The target was gamma-soluble NSF attachment protein from a bony vertebrate, possibly just one domain of it. Its site combined a loop with neighbouring helices, and the binder was an antibody Fv, numbered sequentially along each chain.

Target sequence: MAAQKINEGLEHLAKAEKYLKTGFLKWKPDYDSAASEYGKAAVAFKNAKQFEQAKDACLREAVAHENNRALFHAAKAYEQAGMMLKVSNTVSKWLWRYSELANS

Starting antibody: VH: QVQLVQSGAEVKKPGSSVKVSCRASGGTFSDYPFSWVRQAPGQGLEWMGGIDPESGSTHYAQKFQGRVTITADASTSTAYMELSSLRSEDTAVYYCARFTGYYDLFSGRYIRAMDYWGQGTLVTVSS VL: AIRMTQSPSSVSASVGDRVTITCRASQSIGYELAWYQQKPGKAPKLLIYSADRLESGVPSRFSGSGSGTDFTLTISSLQPEDFATYYCQQNDDSDLTFGPGTKVDIK

This is the structural model for those sequences.
Amino acid sequence: MAAQKINEGLEHLAKAEKYLKTGFLKWKPDYDSAASEYGKAAVAFKNAKQFEQAKDACLREAVAHENNRALFHAAKAYEQAGMMLKVSNTVSKWLWRYSELANS
Amino acid sequence: QVQLVQSGAEVKKPGSSVKVSCRASGGTFSDYPFSWVRQAPGQGLEWMGGIDPESGSTHYAQKFQGRVTITADASTSTAYMELSSLRSEDTAVYYCARFTGYYDLFSGRYIRAMDYWGQGTLVTVSS
Amino acid sequence: AIRMTQSPSSVSASVGDRVTITCRASQSIGYELAWYQQKPGKAPKLLIYSADRLESGVPSRFSGSGSGTDFTLTISSLQPEDFATYYCQQNDDSDLTFGPGTKVDIK
Repeated sequence: MAAQKINEGLEHLAKAEKYLKTGFLKWKPDYDSAASEYGKAAVAFKNAKQFEQAKDACLREAVAHENNRALFHAAKAYEQAGMMLKVSNTVSKWLWRYSELANS
Repeated sequence: QVQLVQSGAEVKKPGSSVKVSCRASGGTFSDYPFSWVRQAPGQGLEWMGGIDPESGSTHYAQKFQGRVTITADASTSTAYMELSSLRSEDTAVYYCARFTGYYDLFSGRYIRAMDYWGQGTLVTVSS
Repeated sequence: AIRMTQSPSSVSASVGDRVTITCRASQSIGYELAWYQQKPGKAPKLLIYSADRLESGVPSRFSGSGSGTDFTLTISSLQPEDFATYYCQQNDDSDLTFGPGTKVDIK
């Protein structure tokens, strides 16, 4: 179940990267489609509790929106990245606190 | 492990044509453009043209426009380069190379290079 | 098409030497430059892409720098396997062009 959702996240990352590919002519990247796939990857990683990967996907989504000059959507994606970081930091602080108590 | 394997050496007479093949393995053929680059004996590298296998779109160096035809067959993962009206100065080693190109979101740079090369095919044109 | 030049055309150097090769474009190409190494009888090998990015598996003694029209490939401490010809190549135009090459030989 977690492994399946991780694979979904990786597949969406690969799709996003494909929208950033160019041919011999330097085509303008399809930033909208890349951002959409990065968002789907973030959701899949969040559902798999891979909060670092979810955060990274949100950051990539945000930067894709910035490249597209879609600043409202970029701000929303940065907010989601912050939420993923906050959850990760909370878990880390809990583990650190338990470690401190065990050593005392 | 992308691997590009080219057809064997050829000896041709002036005025004829040559068709060199390049079979790709270890990757998704349609995901990457392929280039053809030649090198005459003792000389530098010269880009001839390329193809995007998915769309079939081609682009040729101005020097070779009208004499070179580049094609691809996705079902066999093979790219082809045909050079017509051969002259002695077309004697060279002909390379195929995978072209990689993408936009790096964070740096804002296009990343473009020929990252995997075939072993080369010697074409000798002698009168 | 964008013309590329390289300097020097050849250099004689000893193992351990620092070798610097320059490449100049006839117009600004931003960072759209790659460097290739070619040994006799072998296909070229990608070393540097986007002017200053090291290809995977290439030793860290190789580095690239520059942007616009002037670019440099540096080998910080020449090794026996580095004796080869080095080509720059611009990727900014659809008609891709190589520099004429720089041969690095044993002194």

At the outset, heavy-chain CDR-H3 ran along the target loop near Thr22 and reached the helical surface around Val63, while other heavy-chain residues gathered around target Phe24. The structures and binding effects that follow, however plausible, were computed and never measured.

## Round 1: position 99

Heavy-chain Phe99, which rested against target Phe24, was changed to Met. This was predicted to impair binding. Methionine still reached Phe24, but a flexible chain probably made a poorer partner for that ring than another aromatic.

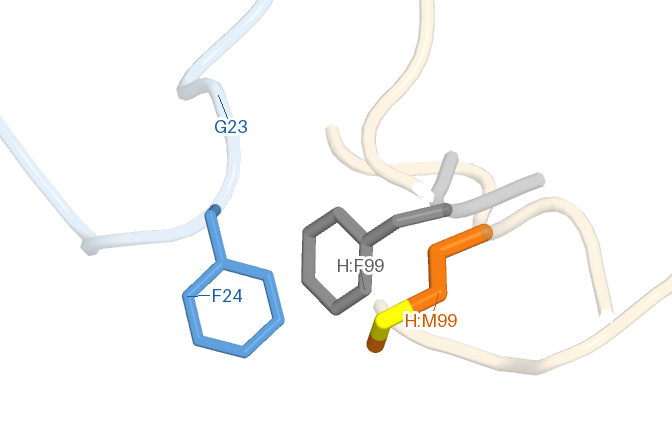
Heavy-chain Phe99 to Met beside target Gly23 and Phe24, with the old side chain gray, the new one orange and the target blue. Here and below, any dashes link polar atoms that lie close in one sampled model; a bond that most other predictions lack is treated as absent in the text.

## Round 2: position 99 again

The same Phe99, next to target Phe24, went to Val. By the score, the result was far inferior. Valine touched Phe24, but heavy-chain Trp47 no longer did, suggesting that a short side chain loosened the cluster.

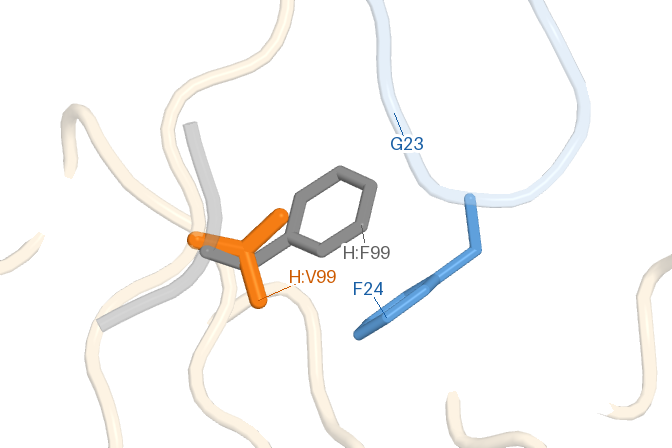
Heavy-chain Phe99 to Val, with target Gly23 and Phe24.

## Round 3: positions 33, 50 and 112

This round combined heavy-chain Pro33 to Arg, Gly50 to Thr and Arg112 to Gln. Pro33 had leaned on target Phe24, Gly50 had grazed it, and Arg112 had hydrogen-bonded to the Gly23 and Phe24 backbone and touched Lys26. Predicted binding suffered greatly. The complex could not be modelled reliably, so no single substitution could be blamed.

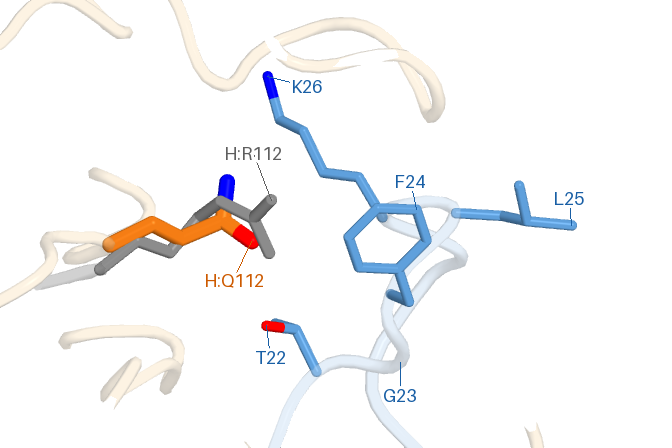
Heavy-chain Arg112 to Gln, with target Thr22 through Lys26.

## Round 4: positions 33 and 34

Next came heavy-chain Pro33 to Asp and Phe34 to Ile. The proline lay against target Phe24, which Phe34 only brushed. The pair was predicted to improve binding and became the incumbent.

Asp33 kept the packing and added a hydrogen bond to the Phe24 backbone, something a proline side chain cannot offer; Ile34 stayed marginal. Heavy-chain Ser57 also bonded to that backbone, and Asp52 and Ser55 met target Leu25, although Asp31 lost its salt bridge to target Lys18. A closer grip on the loop probably explained the gain, but neither substitution was tested alone.

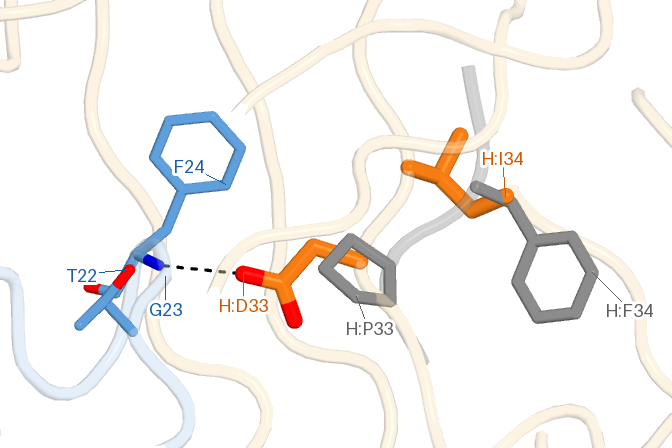
Heavy-chain Pro33 to Asp and Phe34 to Ile, with target Thr22, Gly23 and Phe24.

## Round 5: positions 102, 112 and 93

Heavy-chain Tyr102 to His and Arg112 to Ile accompanied light-chain Asp93 to Glu. Tyr102 had skimmed target Leu20 to Thr22, and Asp93 had skimmed Trp27. In the incumbent, Arg112 bonded to Thr22 and the Trp27 backbone and lay against Trp27.

The variant scored as far inferior. His102 remained peripheral, Glu93 had no stable contact, and Ile112 touched only target Lys26. Losing arginine's hydrogen bonds, along with Asp33's, plausibly weakened the hold on the loop.

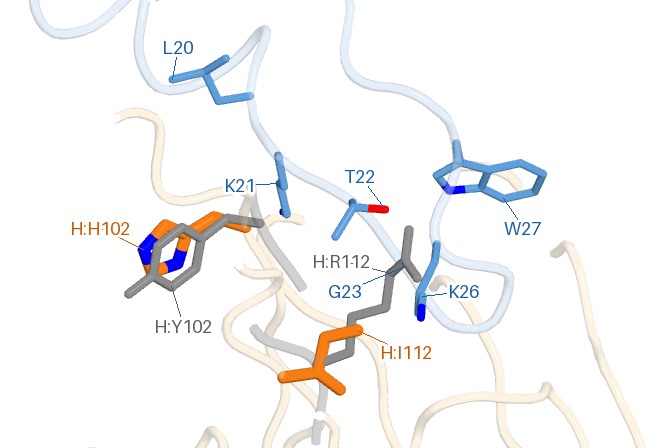
Heavy-chain Arg112 to Ile and Tyr102 to His, with target Leu20 through Gly23, Lys26 and Trp27.

## Round 6: position 101

Heavy-chain Gly101, paired backbone to backbone with target Thr22, became Ala. The added methyl was predicted to impair binding. The backbone bond survived, but heavy-chain Tyr110 and Arg112 lost Thr22, hinting that there was little spare room.

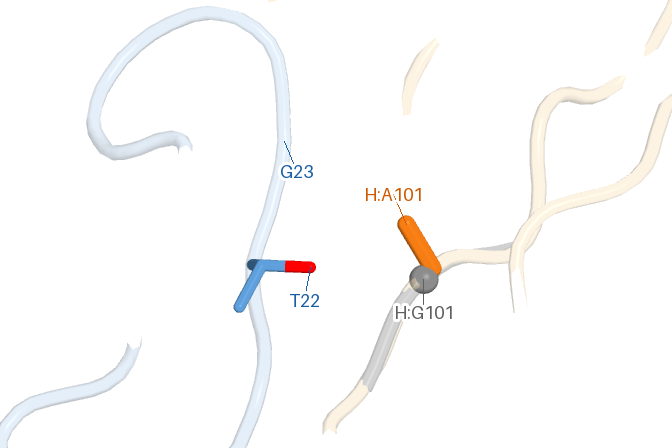
Heavy-chain Gly101 to Ala, with target Thr22 and Gly23.

## Round 7: positions 103 and 112

Heavy-chain Tyr103 to Arg came with Arg112 to Phe. The tyrosine had packed among target Pro29, Tyr31 and Asn67, bonding to Asn67 and the Leu20 backbone; the arginine had held Thr22 and Trp27.

Together they were predicted to impair binding severely. Arg103 kept the backbone bond and bonded to Tyr31 but lost Pro29 and Asn67, while Phe112 merely lay against Thr22, Gly23 and Lys26. Either loss could have mattered.

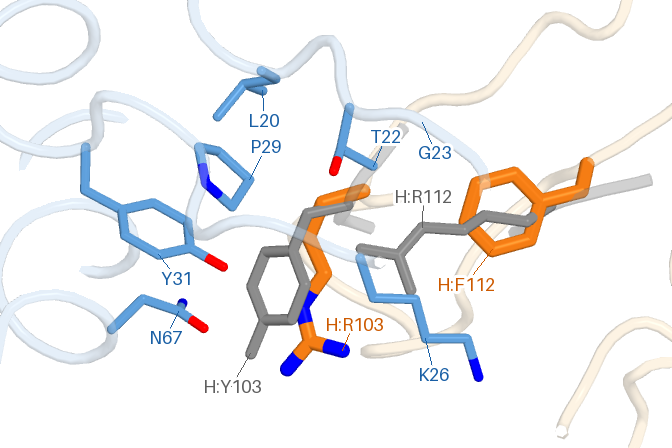
Heavy-chain Tyr103 to Arg and Arg112 to Phe, with target residues including Thr22, Pro29, Tyr31 and Asn67.

## Round 8: position 51

Heavy-chain Ile51, at the fringe of target Phe24, was changed to Met. The score hardly moved, and the incumbent stayed. Methionine was just as peripheral, which probably explained the indifference.

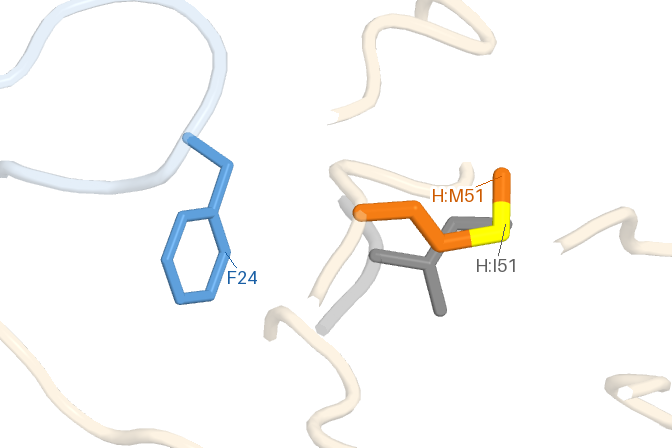
Heavy-chain Ile51 to Met, with target Phe24.

## Round 9: positions 50 and 103

Here the substitutions were heavy-chain Gly50 to Tyr, close to target Phe24, and Tyr103 to Leu, at the contact with Leu20, Pro29, Tyr31 and Asn67. This design was far inferior by the score. No trustworthy pose emerged; crowding at position 50 and loss of the ring at 103 were both possible causes.

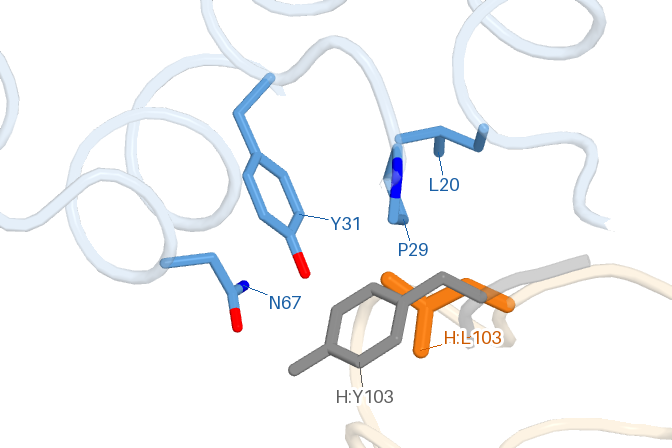
Heavy-chain Tyr103 to Leu, with target Leu20, Pro29, Tyr31 and Asn67.

## Round 10: positions 33, 112 and 91

Heavy-chain Asp33 to Thr and Arg112 to Phe joined light-chain Asn91 to Asp. Asp33 had held target Phe24, Arg112 had held Thr22 and Trp27, and Asn91 had grazed Trp27.

A large drop in binding was predicted. The pose shifted: Thr33 touched Phe24 without a hydrogen bond, Phe112 had no lasting contact, and Asp91 made a backbone-mediated bond with target Lys26. That bond apparently could not replace the lost polar anchors.

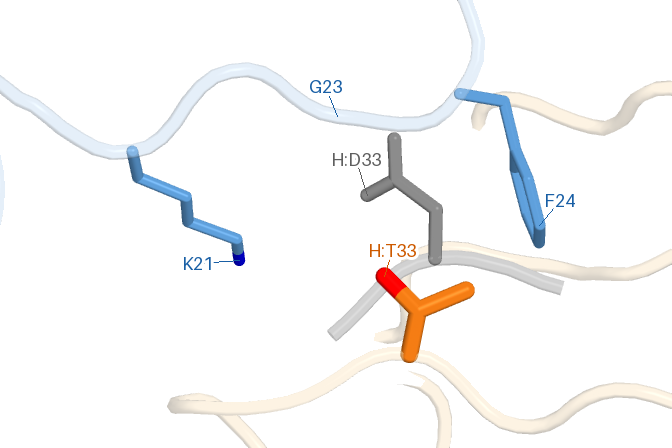
Heavy-chain Asp33 to Thr, with target Lys21, Gly23 and Phe24.

## Round 11: position 31

Heavy-chain Asp31, which had a backbone-mediated hydrogen bond with target Lys21, became Thr. Predicted binding was essentially unchanged, and the incumbent remained. Threonine only brushed Lys21, so that bond seemed dispensable.

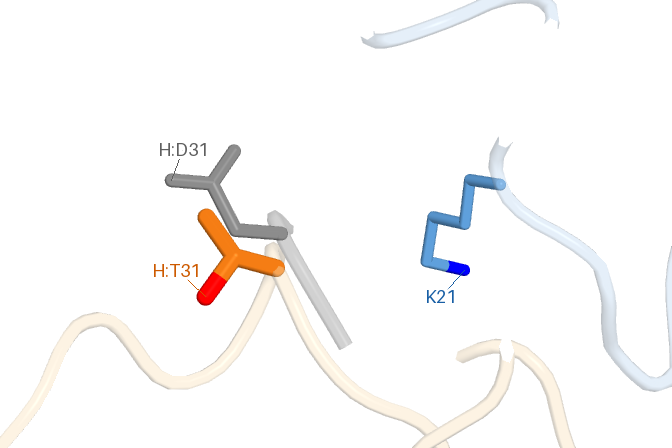
Heavy-chain Asp31 to Thr, with target Lys21.

## Round 12: position 94

Light-chain Ser94, lying against target Trp27, was enlarged to Trp. The score was about level, so this was not kept. Tryptophan also touched Trp27, and heavy-chain Tyr103's neighbourhood was unaffected, while heavy-chain His59 gained contact with target Phe24. The contacts did not explain the lack of benefit.

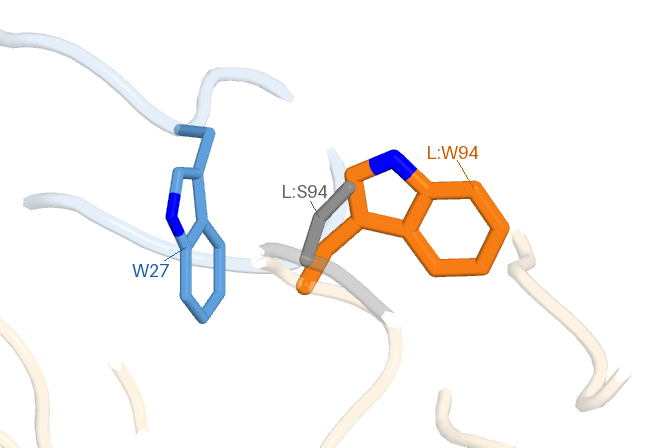
Light-chain Ser94 to Trp, with target Trp27.

## Round 13: position 108

Heavy-chain Gly108, which had no consistent target contact, went to Arg. This substitution was predicted to improve binding and joined the incumbent. Arg108 formed a salt bridge with target Glu66, and heavy-chain Glu54 gained one with target Lys18. The long, positive side chain probably helped by reaching an acid that glycine could not.

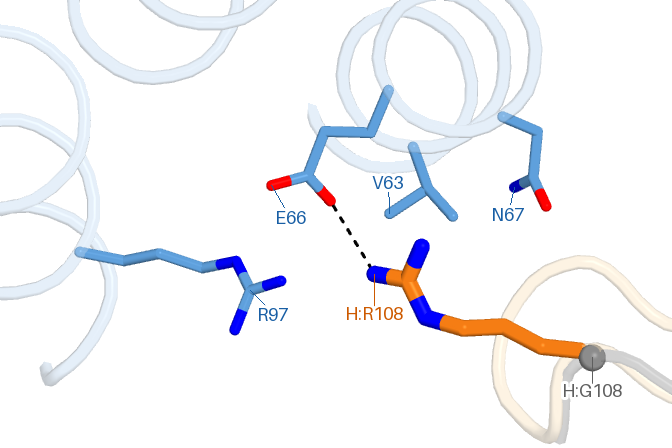
Heavy-chain Gly108 to Arg, with target Val63, Glu66, Asn67 and Arg97.

## Round 14: position 106

Heavy-chain Phe106, resting on target Arg60 and Val63, became Met. The score barely registered it, and Phe stayed. Methionine made no stable contact, suggesting that the ring had contributed little.

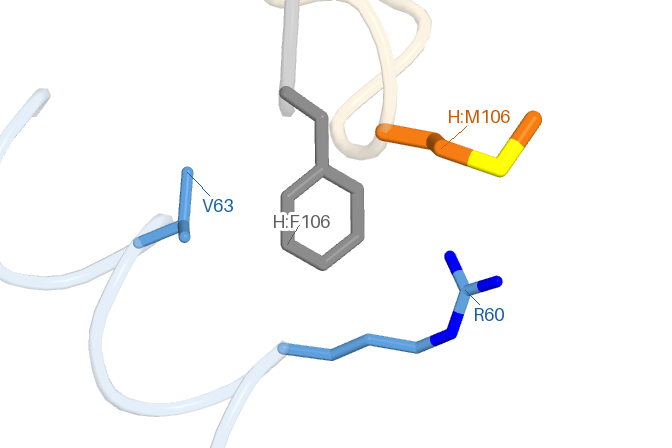
Heavy-chain Phe106 to Met, with target Arg60 and Val63.

## Round 15: positions 52, 105 and 112

Heavy-chain Asp52 to Glu, Leu105 to Val and Arg112 to Trp were tried together. Asp52 had touched target Leu25; Leu105 had sat among Leu20, Tyr38, Arg60, Val63 and Ala64; Arg112 had bonded to Thr22 and Trp27. The combination was predicted to impair binding greatly. Without a dependable structure the cause stayed open, though Arg112 had again been replaced.

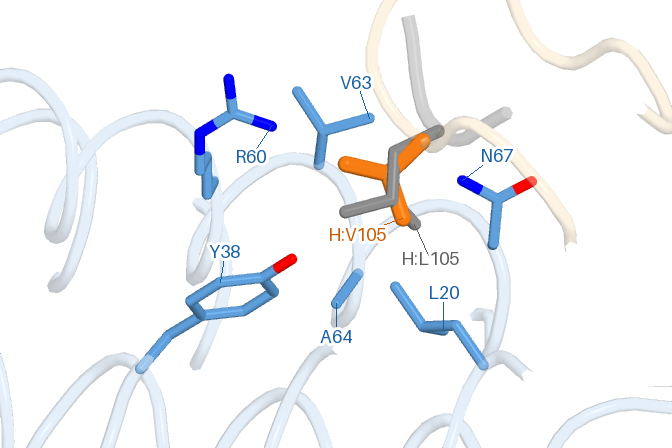
Heavy-chain Leu105 to Val, with target Leu20, Tyr38, Arg60, Val63, Ala64 and Asn67.

## Round 16: positions 30 and 106

Heavy-chain Ser30 to Asp was paired with Phe106 to Met. The serine had grazed target Lys21, and the phenylalanine had touched Arg60 and Val63. The pair scored about even with the incumbent and was dropped. Asp30 made no lasting contact and Met106 touched only Arg60, consistent with both positions being peripheral.

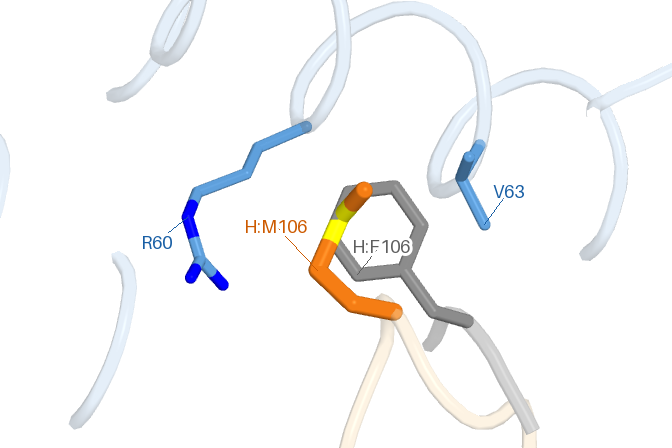
Heavy-chain Phe106 to Met, with target Arg60 and Val63.

## Round 17: positions 105, 106 and 92

Heavy-chain Leu105 to Ile and Phe106 to Met came with light-chain Asp92 to Ser. Leu105 had occupied the patch around target Leu20, Tyr38 and Val63, Phe106 had touched Arg60 and Val63, and Asp92 had a backbone-mediated bond with Trp27.

Superior by the score, this became the incumbent. Ile105 kept the patch except for Tyr38, Met106 touched Arg60, and Ser92 retained the Trp27 bond. Heavy-chain Arg108 now also lay against target Val63 and bonded to Tyr78. That seating may have helped, but the credit could not be divided, and Met106 alone had been neutral.

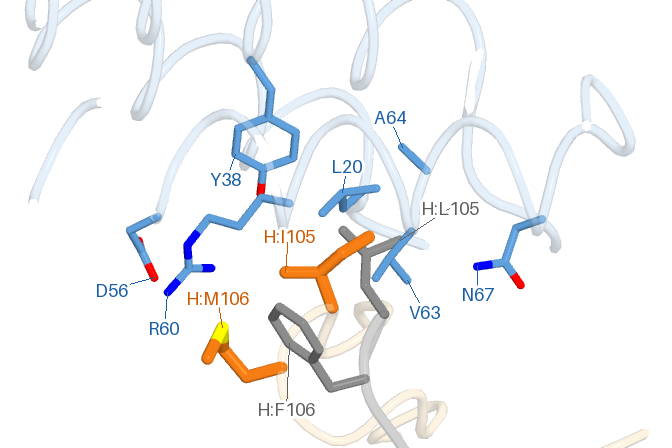
Heavy-chain Leu105 to Ile and Phe106 to Met, with target residues including Leu20, Tyr38, Arg60 and Val63.

## What the predictions favored

That design was the best overall, far superior to the start by the score and confidently modelled. It carried heavy-chain Asp33, Ile34, Ile105, Met106 and Arg108, plus light-chain Ser92.

Final antibody: VH: QVQLVQSGAEVKKPGSSVKVSCRASGGTFSDYDISWVRQAPGQGLEWMGGIDPESGSTHYAQKFQGRVTITADASTSTAYMELSSLRSEDTAVYYCARFTGYYDIMSRRYIRAMDYWGQGTLVTVSS VL: AIRMTQSPSSVSASVGDRVTITCRASQSIGYELAWYQQKPGKAPKLLIYSADRLESGVPSRFSGSGSGTDFTLTISSLQPEDFATYYCQQNSDSDLTFGPGTKVDIK

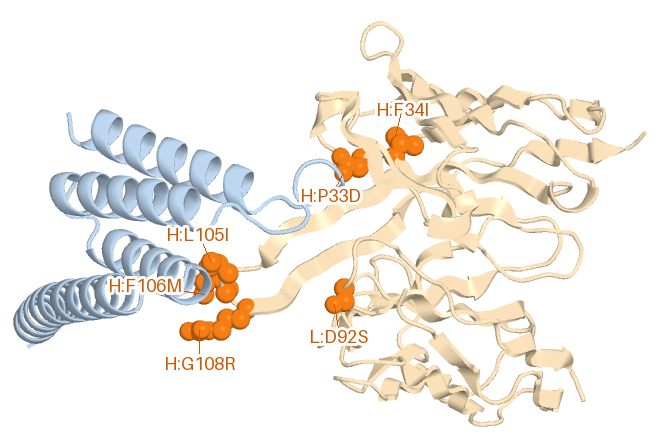
The final complex, with the target pale blue, the binder pale orange and side chains differing from the start as orange spheres.

On the target loop, the predictions favored an aromatic at heavy-chain 99 against Phe24, a hydrogen-bond acceptor such as Asp33 for the Phe24 backbone, and glycine at 101 beside Thr22. On the helices, they favored heavy-chain Tyr103 near Tyr31 and Asn67, a leucine-sized aliphatic at 105 by Leu20 and Val63, and a long positive side chain at 108 for Glu66. Heavy-chain 31, 51 and 106 and light-chain 94 tolerated the substitutions tried.

The changes to avoid were nonaromatic residues at heavy-chain 99 and added bulk at 101. Every design that replaced heavy-chain Gly50, Tyr103 or Arg112 also scored far worse. Those always carried other substitutions, but the predictions favored leaving all three alone, especially the arginine that tied target Thr22 to Trp27.